The starting design is a 63-residue minibinder that lays two helices against a chromate resistance protein ChrB domain-containing protein from Acinetobacter. Every structure here, and every gain, loss or tie in binding, is computed rather than measured.

Target sequence: SLSTFKKELHRLKSLFATVPFEQQLKVLCKQDFQNKIWATRKRPWVDRLASAWIIQKFVDPQAKFIWLEHPNDCPKDTLGFDFDDAQFTHINHLVTFEVLMHSFELQNPALNKIAEIVHFLDVGGNEPAEALGIEKILQGLRSTITDDDQLLHLSNHIFDGLYADFQRNLT

Starting design: QLSEDDVEEAMRVIRFGRDYIEENPGDGARNEEIDEEIRRVERELERLSEDYPRYRRRRRRRR

Modelled complex:
């Protein structure tokens, strides 16, 4: 039944508590990634929305995003993220958001807390206190907004708010 | 009936688990538990979706 499926998926997700970042990724220079077109699958969910946010906020402030019907449609002059064979995607136990953090040296305590939320909602693991509330808000936005640019725009405010609050609470 | 979102979530989590097993061969007990639970989720997908075998092959290559 559907309830059995959801139970088993939950159990699988629970096996993926946040794992240590022991794998070292090659560090990239932000200057090589300015004024780019970035692409991912249309109808983004948490990892893709958060990844687009961290790109715009910390990597490429002039980033433009396109939303692909199919990963094979990714133009050769764009940077793909969060799909198979994309330039930035899951590596081992890291979700795309975490790969971007490590690749561009964007580790700080506030971003680490956002990563815990994104990781949990994308693949499971230990549940942060904020996660289910954030999920509900994002689900509501995604279900009522069909324009993915607008969805990202509104989702950016949520991540900005989390970032600001987590920074305030570090001291 | 499974939604597209449910199938996409399941495929993401299964892929994450398989990547974990491949990248962490020394974690045998955890890897065995992950593999067992992947098989359980895949069985539920197969039971609930006529298109799962076709969708699995396409979705596993494209996230």
């Amino acid at each position: 039944s559907l309830s059995t499926f959801k139970k088993e998926l939950h159990r699988l997700k629970s096996l993926f508590a946040t794992v240590p970042f022991e794998q070292q990724l090659k560090v990239l220079c932000k200057q090589d990634f300015q004024n780019k077109i970035w692409a991912t699958r249309k109808r983004p969910w948490v990892d893709r929305l958060a990844s687009a946010w961290i790109i715009q906020k910390f990597v490429d402030p002039q980033a433009k995003f396109i939303w692909l019907e199919h990963p094979n449609d990714c133009p050769k002059d764009t940077l793909g993220f969060d799909f198979d064979d994309a330039q930035f995607t899951h590596i081992n136990h890291l979700v795309t958001f975490e790969v971007l953090m490590h690749s561009f040296e964007l580790q700080n305590p506030a971003l680490n807390k956002i990563a815990e939320i994104v990781h949990f909602l994308d693949v499971g693991g230990n549940e942060p206190a904020e996660a289910l509330g954030i999920e509900k808000i994002l689900q509501g936005l995604r279900s009522t907004i069909t324009d993915d640019d607008q969805l990202l725009h509104l989702s950016n405010h949520i991540f900005d708010g989390l970032y600001a609050d987590f920074q305030r609470n570090l001291t | 009936q499974l939604s597209e979102d449910d199938v996409e979530e399941a495929m993401r989590v299964i892929r994450f688990g398989r990547d974990y097993i491949e990248e962490n061969p020394g974690d045998g007990a955890r890897n065995e538990e992950i593999d067992e639970e992947i098989r359980r989720v895949e069985r539920e997908l197969e039971r609930l979706s006529e298109d799962y075998p076709r969708y699995r092959r396409r979705r596993r290559r494209r996230r």

On the binder's first helix, Ala10 and Val13 meet a hydrophobic strip formed by target Phe5, Leu9 and Leu12, while binder Phe16 sits among target Phe16, His93, His119 and Val123. Salt bridges line the edges. The second helix follows the same strip, from binder Ile34 beside target Leu15 to binder Leu48 beside target Phe5. This design is the first template, the running best on which each round's replacements are made.

Round 1 makes Glu23Met, and the variant is predicted to bind about as well as the template. Late in the first helix, either side chain rests against target Asn92. The pose shifts, but trading the charge for a nonpolar chain brings no clear benefit, so the template stays.

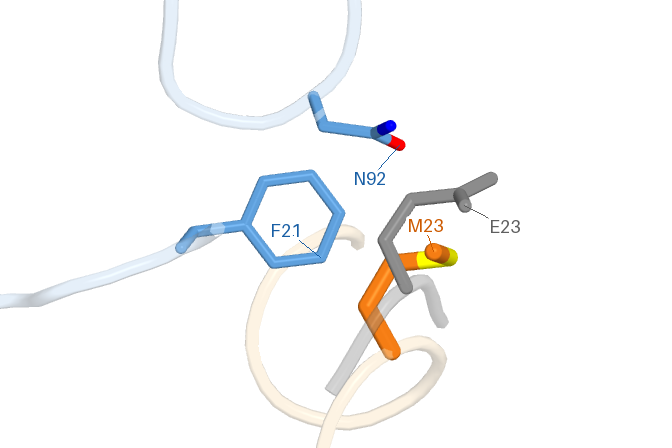
Glu23Met near target Phe21 and Asn92, with the old side chain in gray, the new one in orange and target residues in blue. Throughout, dashed lines are the polar contacts of just the one model drawn; only those that persist from model to model count as bonds in the text.

In round 2, Asp5Ala leaves expected binding essentially unchanged and is not kept. Alanine gives up the salt bridge from the start of the first helix to target Arg142 and finds no lasting contact in its place. That ion pair seems to contribute little.

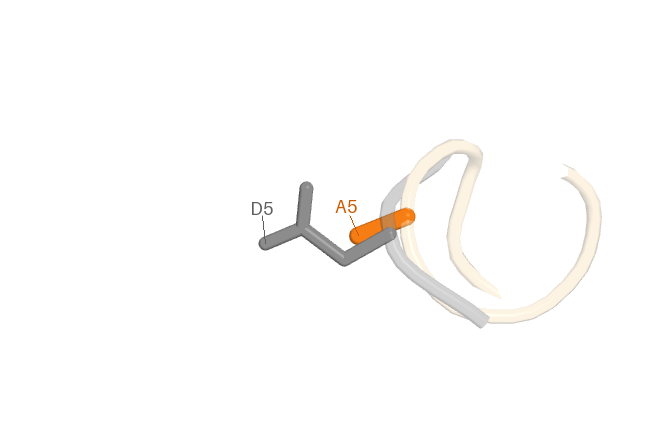
Asp5Ala, with the old binder laid onto the new pose and no target residue near enough to draw.

Round 3 tries Leu45Arg, with no real change in predicted binding. This second-helix position still leans on target Phe5, plausibly through the aliphatic part of arginine, although binder Asp6 loses its contact with the same ring. The template keeps leucine.

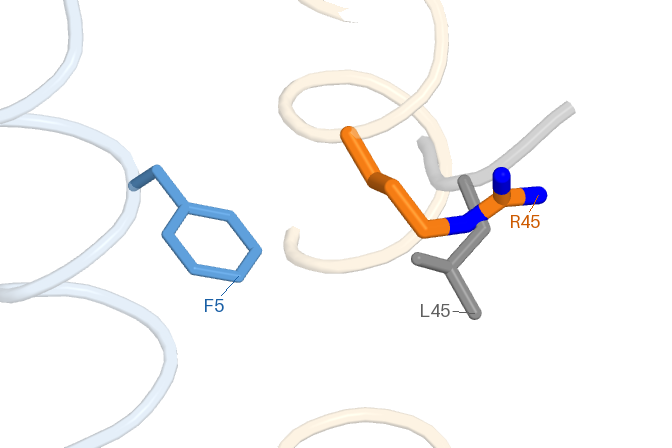
Leu45Arg beside target Phe5.

Round 4 combines Phe16Tyr with Glu23Met, and the result is expected to be a far stronger binder. Tyrosine keeps the ring's contacts with target Phe16, His93, His119 and Val123 and adds a hydrogen bond to His119. Met23 touches target His93 as well as Asn92. Nearby, binder Arg12 settles against target Asp122 and Val123, and binder Tyr20 against target Phe16. Since Glu23Met alone was neutral, the tyrosine is the likely source of the gain, its hydroxyl suiting a partly polar pocket, though the two may cooperate. Both replacements enter the template.

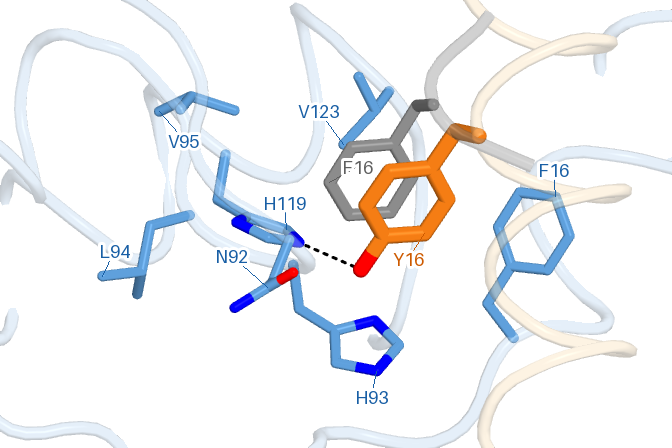
Phe16Tyr among target Phe16, His93, His119 and Val123.

With Ile34Val and Arg63Leu, the round 5 variant is predicted to bind far worse. In the template, Ile34 lies against target Leu15 and Phe16, while the terminal Arg63 forms a salt bridge with target Asp82 and hydrogen bonds with target Asp84 and His90. The variant cannot be placed reliably on the target, so the loss could come from the shorter hydrophobic side chain, the missing charge or both. Neither replacement is kept.

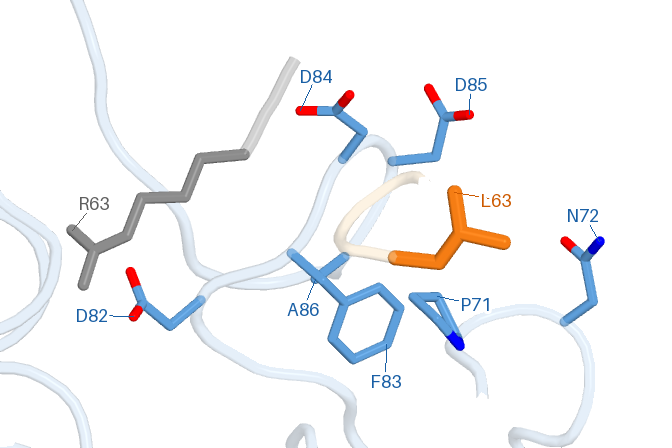
Arg63Leu, with the variant laid onto the template's pose near target Asp82, Phe83 and Asp84.

Round 6 makes Ile38Val, which is predicted to bind better. The smaller side chain on the second helix still meets target Leu12, and the differences appear elsewhere. Binder Glu8 gains a salt bridge to target Arg48 and binder Arg12 reaches target His90, while binder Val13 leaves target Val123 and binder Arg63 loses its pairing with target Asp82. Removing a methyl group may let the helices seat a little differently. Val38 joins the template.

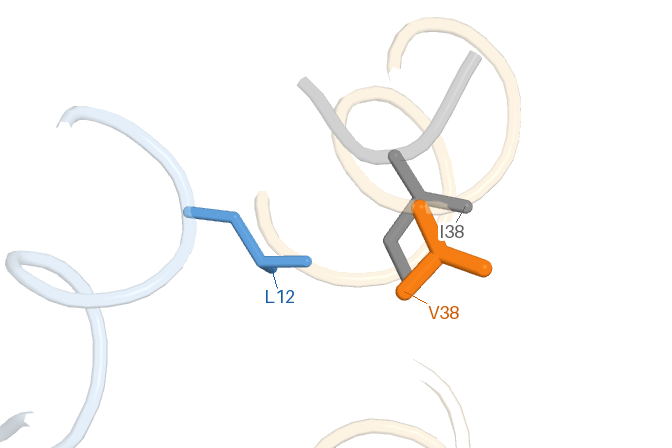
Ile38Val next to target Leu12.

Glu9His and Glu44Phe come together in round 7, and predicted binding stays level. His9 exchanges a salt bridge with target Lys13 for hydrogen bonds to that lysine and the backbone of target Asp122. Phe44 keeps the contacts with target Thr4 and Phe5 and adds target Glu8. Binder Ala10 gains target Leu9, but binder Glu8 loses target Arg48 and binder Leu48 loses target Ser1. These changes may offset one another, and the template stands.

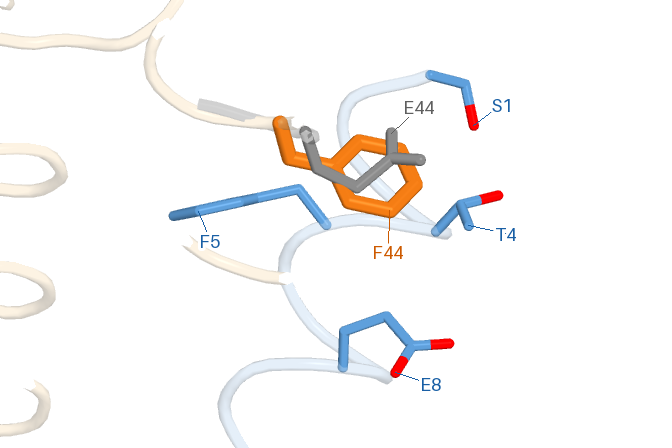
Glu44Phe alongside target Ser1, Thr4, Phe5 and Glu8.

Round 8 introduces Gly17Ala, giving what is expected to be a much weaker binder. The glycine, in the first helix, only grazes target Phe16, whereas alanine presses on it. Binder Val13 then loses that ring, and binder Tyr20 loses its hydrogen bond to the backbone of target Ala17, though binder Ala10 gains target Leu9. Even a methyl group seems to crowd this close approach, so glycine stays.

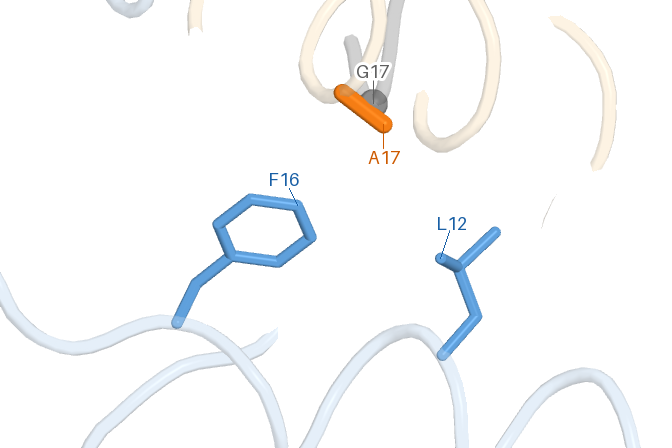
Gly17Ala with target Leu12 and Phe16.

Round 9 changes both ends of the chain with Gln1Tyr and Arg63Gln, and the variant is predicted to bind worse. Position 1 just brushes target Leu2 before and after, and position 63 has no persistent partner on the target in either design. The contacts do not explain the decline, and the pair is dropped.

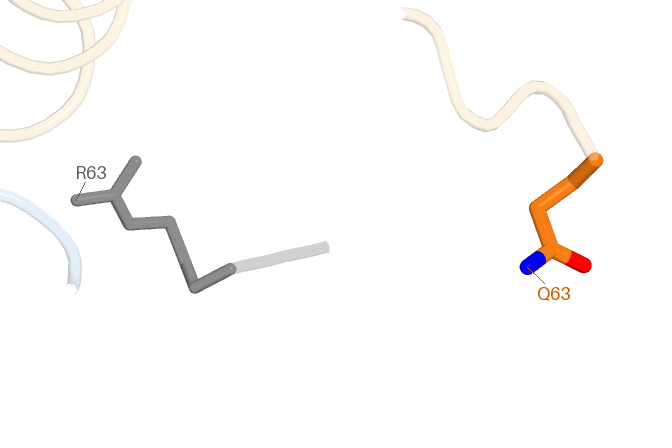
Arg63Gln, with the old binder overlaid on the new pose and no target residue within drawing range.

In round 10, Val13Thr and Asp19Ala lower predicted binding sharply. Template Val13 is surrounded by target Leu9, Leu12, Lys13 and Phe16, while Asp19 hardly reaches target Asn92. No dependable pose emerges for the variant. A hydroxyl in valine's greasy surroundings is a plausible cost, but the replacements are not tested separately. Both are set aside.

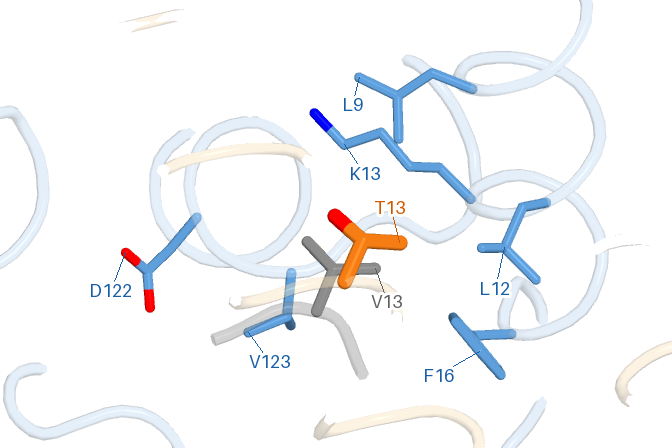
Val13Thr amid target Leu9, Leu12, Lys13 and Phe16.

Round 11 pairs Asp5Leu with Glu9His, and this design is expected to be a stronger binder. In place of the salt bridge to target Arg142, Leu5 lies against that arginine and target Trp45. His9 rests on target Lys13 and hydrogen bonds to it and to the backbone of target Leu121 and Asp122. Binder Ala10 gains target Leu9, and binder Arg12 gains a salt bridge to target Asp47 while nearing the like-charged target Arg41. Leucine may cover nonpolar surface that alanine could not reach in round 2, but neither replacement is tested alone, so the credit goes to the pair. Both are carried forward.

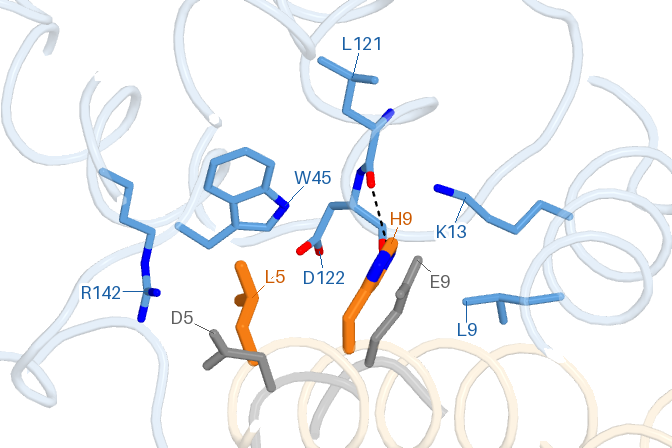
Glu9His and Asp5Leu with target Lys13, Trp45, Leu121, Asp122 and Arg142.

Arg62Gln, in round 12, is predicted to bind much like the template. Near the binder's C-terminus, arginine only skims target Asp84, and glutamine is similarly marginal beside target Asp84 and Asp85. The salt bridge from binder Glu8 to target Arg48 disappears at no evident cost. The template is unchanged.

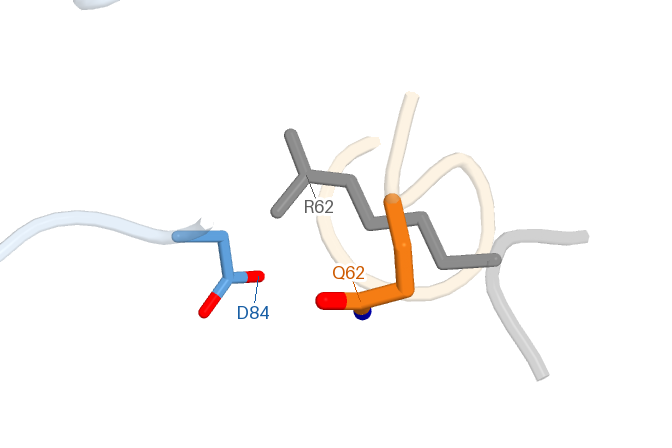
Arg62Gln near target Asp84.

Round 13 makes Tyr16Leu, and a far weaker binder is expected. The variant has no trustworthy placement, so its contacts cannot be read. Leucine is hydrophobic but offers neither the flat ring that fits among target Phe16, His93 and Val123 nor a hydroxyl for target His119, which suggests that hydrophobicity alone is not enough here. Tyrosine remains.

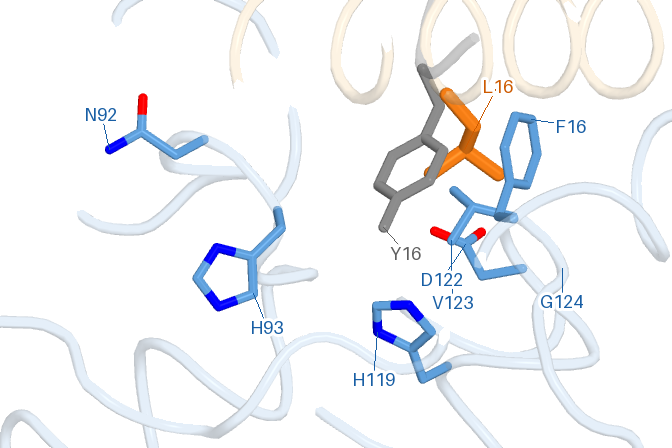
Tyr16Leu, superimposed on the template's pose, with target Phe16, His93, His119 and Val123.

The round 14 variant carries Val13Gln and Arg30Phe and is predicted to bind much worse. Gln13 keeps most of valine's neighbors and hydrogen bonds to the backbone of target Val123, but loses target Phe16. Phe30 lies on target Leu15 and Val19, giving up arginine's hydrogen bond to the Leu15 backbone. The hydrogen bonds from binder Tyr16 to target His119 and from binder His9 to target Asp122 also vanish. Disturbing these may outweigh the new contacts, though either replacement could be responsible. Neither is adopted.

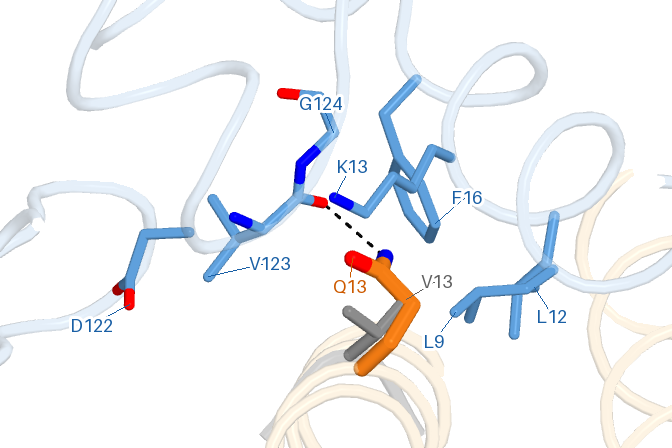
Val13Gln among target Leu9, Leu12, Lys13, Phe16 and Val123.

Round 15 tests Tyr16Ala with Gly17Tyr, and expected binding falls steeply. Ala16 retains only target Val123 from the pocket. Tyr17 lies against target Leu12, Lys13 and Phe16 and hydrogen bonds to the target backbone, while binder Val13 loses target Phe16, as it did with Gly17Ala. A tyrosine one position along apparently cannot make up for the vacated pocket, and it may add crowding of its own. The template is retained.

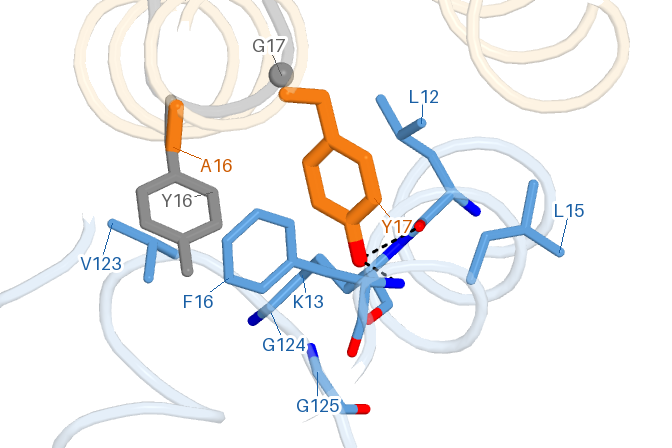
Gly17Tyr and Tyr16Ala with target Leu12, Lys13, Phe16, Val123 and Gly125.

In round 16, Glu33Gln and Arg40Phe yield a design expected to be a far weaker binder. On the template's second helix, Glu33 pairs with target Arg11 and touches target Leu15, and Arg40 lies along target Glu8, close to the like-charged Arg11. The variant's position on the target is uncertain. This charged edge may prefer charged partners, but the two effects cannot be separated, and the pair is discarded.

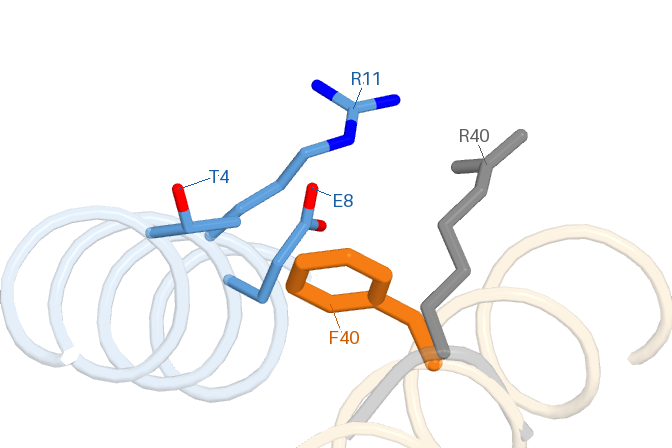
Arg40Phe, laid onto the template's pose, beside target Thr4, Glu8 and Arg11.

Round 17 brings Glu44Pro and Leu48Phe, which together are predicted to bind far worse. Both original residues touch target Phe5, with Glu44 also on target Thr4 and Leu48 on target Ser1. No convincing bound arrangement is found. Proline lacks the backbone hydrogen that a helix needs and may distort the second helix, although the bulkier phenylalanine could also interfere. Neither is carried forward.

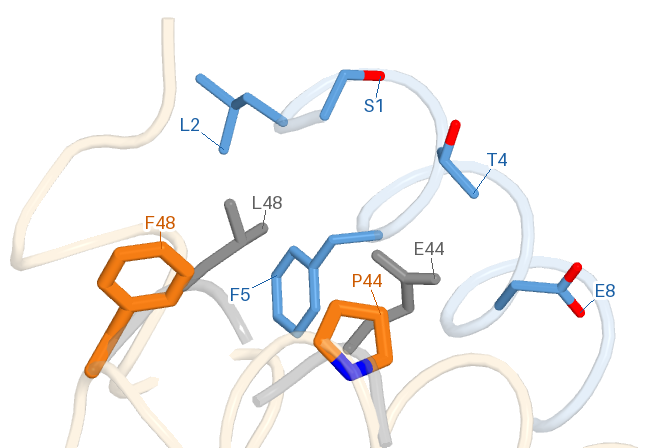
Leu48Phe and Glu44Pro, overlaid on the template's pose, with target Ser1, Thr4 and Phe5.

With Tyr16Val and Glu37Asp in round 18, the design is expected to be a much weaker binder, and its pose is unresolved. Valine removes the ring and hydroxyl that engage target His119, in keeping with the leucine result. Aspartate shortens a side chain that lies across target Arg11, Leu12 and Leu15 and forms a salt bridge with that arginine, but its share of the loss is unknown. The template stays.

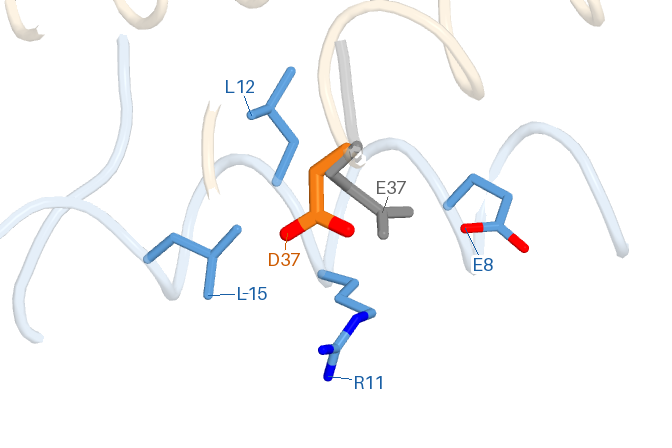
Glu37Asp, placed on the template's pose, near target Glu8, Arg11, Leu12 and Leu15.

The best design overall is the template from round 11, which carries Asp5Leu, Glu9His, Phe16Tyr, Glu23Met and Ile38Val. It is predicted to bind far better than the starting design, and its interface is modelled with confidence.

Final design: QLSELDVEHAMRVIRYGRDYIEMNPGDGARNEEIDEEVRRVERELERLSEDYPRYRRRRRRRR

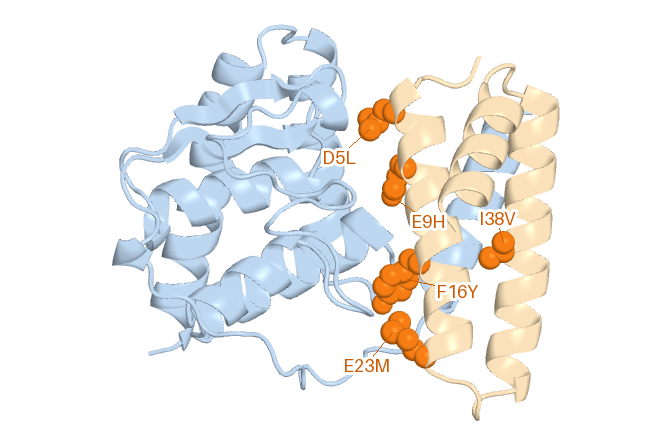
The whole final complex, with the target in pale blue, the binder in pale orange and the side chains that differ from the start as orange spheres.

The predictions favor a binder whose first helix places tyrosine at position 16, with its ring among target Phe16, His93 and Val123 and a hydrogen bond to target His119. Beside it they favor glycine at 17, leaving room for target Phe16. A compact nonpolar residue appears to suit position 13, although polar alternatives were tried only in pairs. Leucine at 5 and histidine at 9 are favored together, the former against target Trp45 and Arg142 and the latter bonding to target Lys13 and the backbone at target Leu121 and Asp122. Binder Arg12, never replaced, faces target Asp47, Asp82 and Asp122.

On the second helix, the favored design covers the target's strip from Phe5 to Phe16 with aliphatic residues at 34, 38, 41, 45 and 48, preferring valine to isoleucine at 38, and sets glutamates 33 and 37 against target Arg11. Positions 23, 45 and 62 tolerate the replacements tried. The predictions argue against losing the ring at 16 or adding bulk at 17 and, less directly, against polar residues at 13, removing the charges at 33 and 40 together, or putting proline in the second helix. Extra contacts do not appear to help when they come at the expense of the fit around target Phe16 and His119.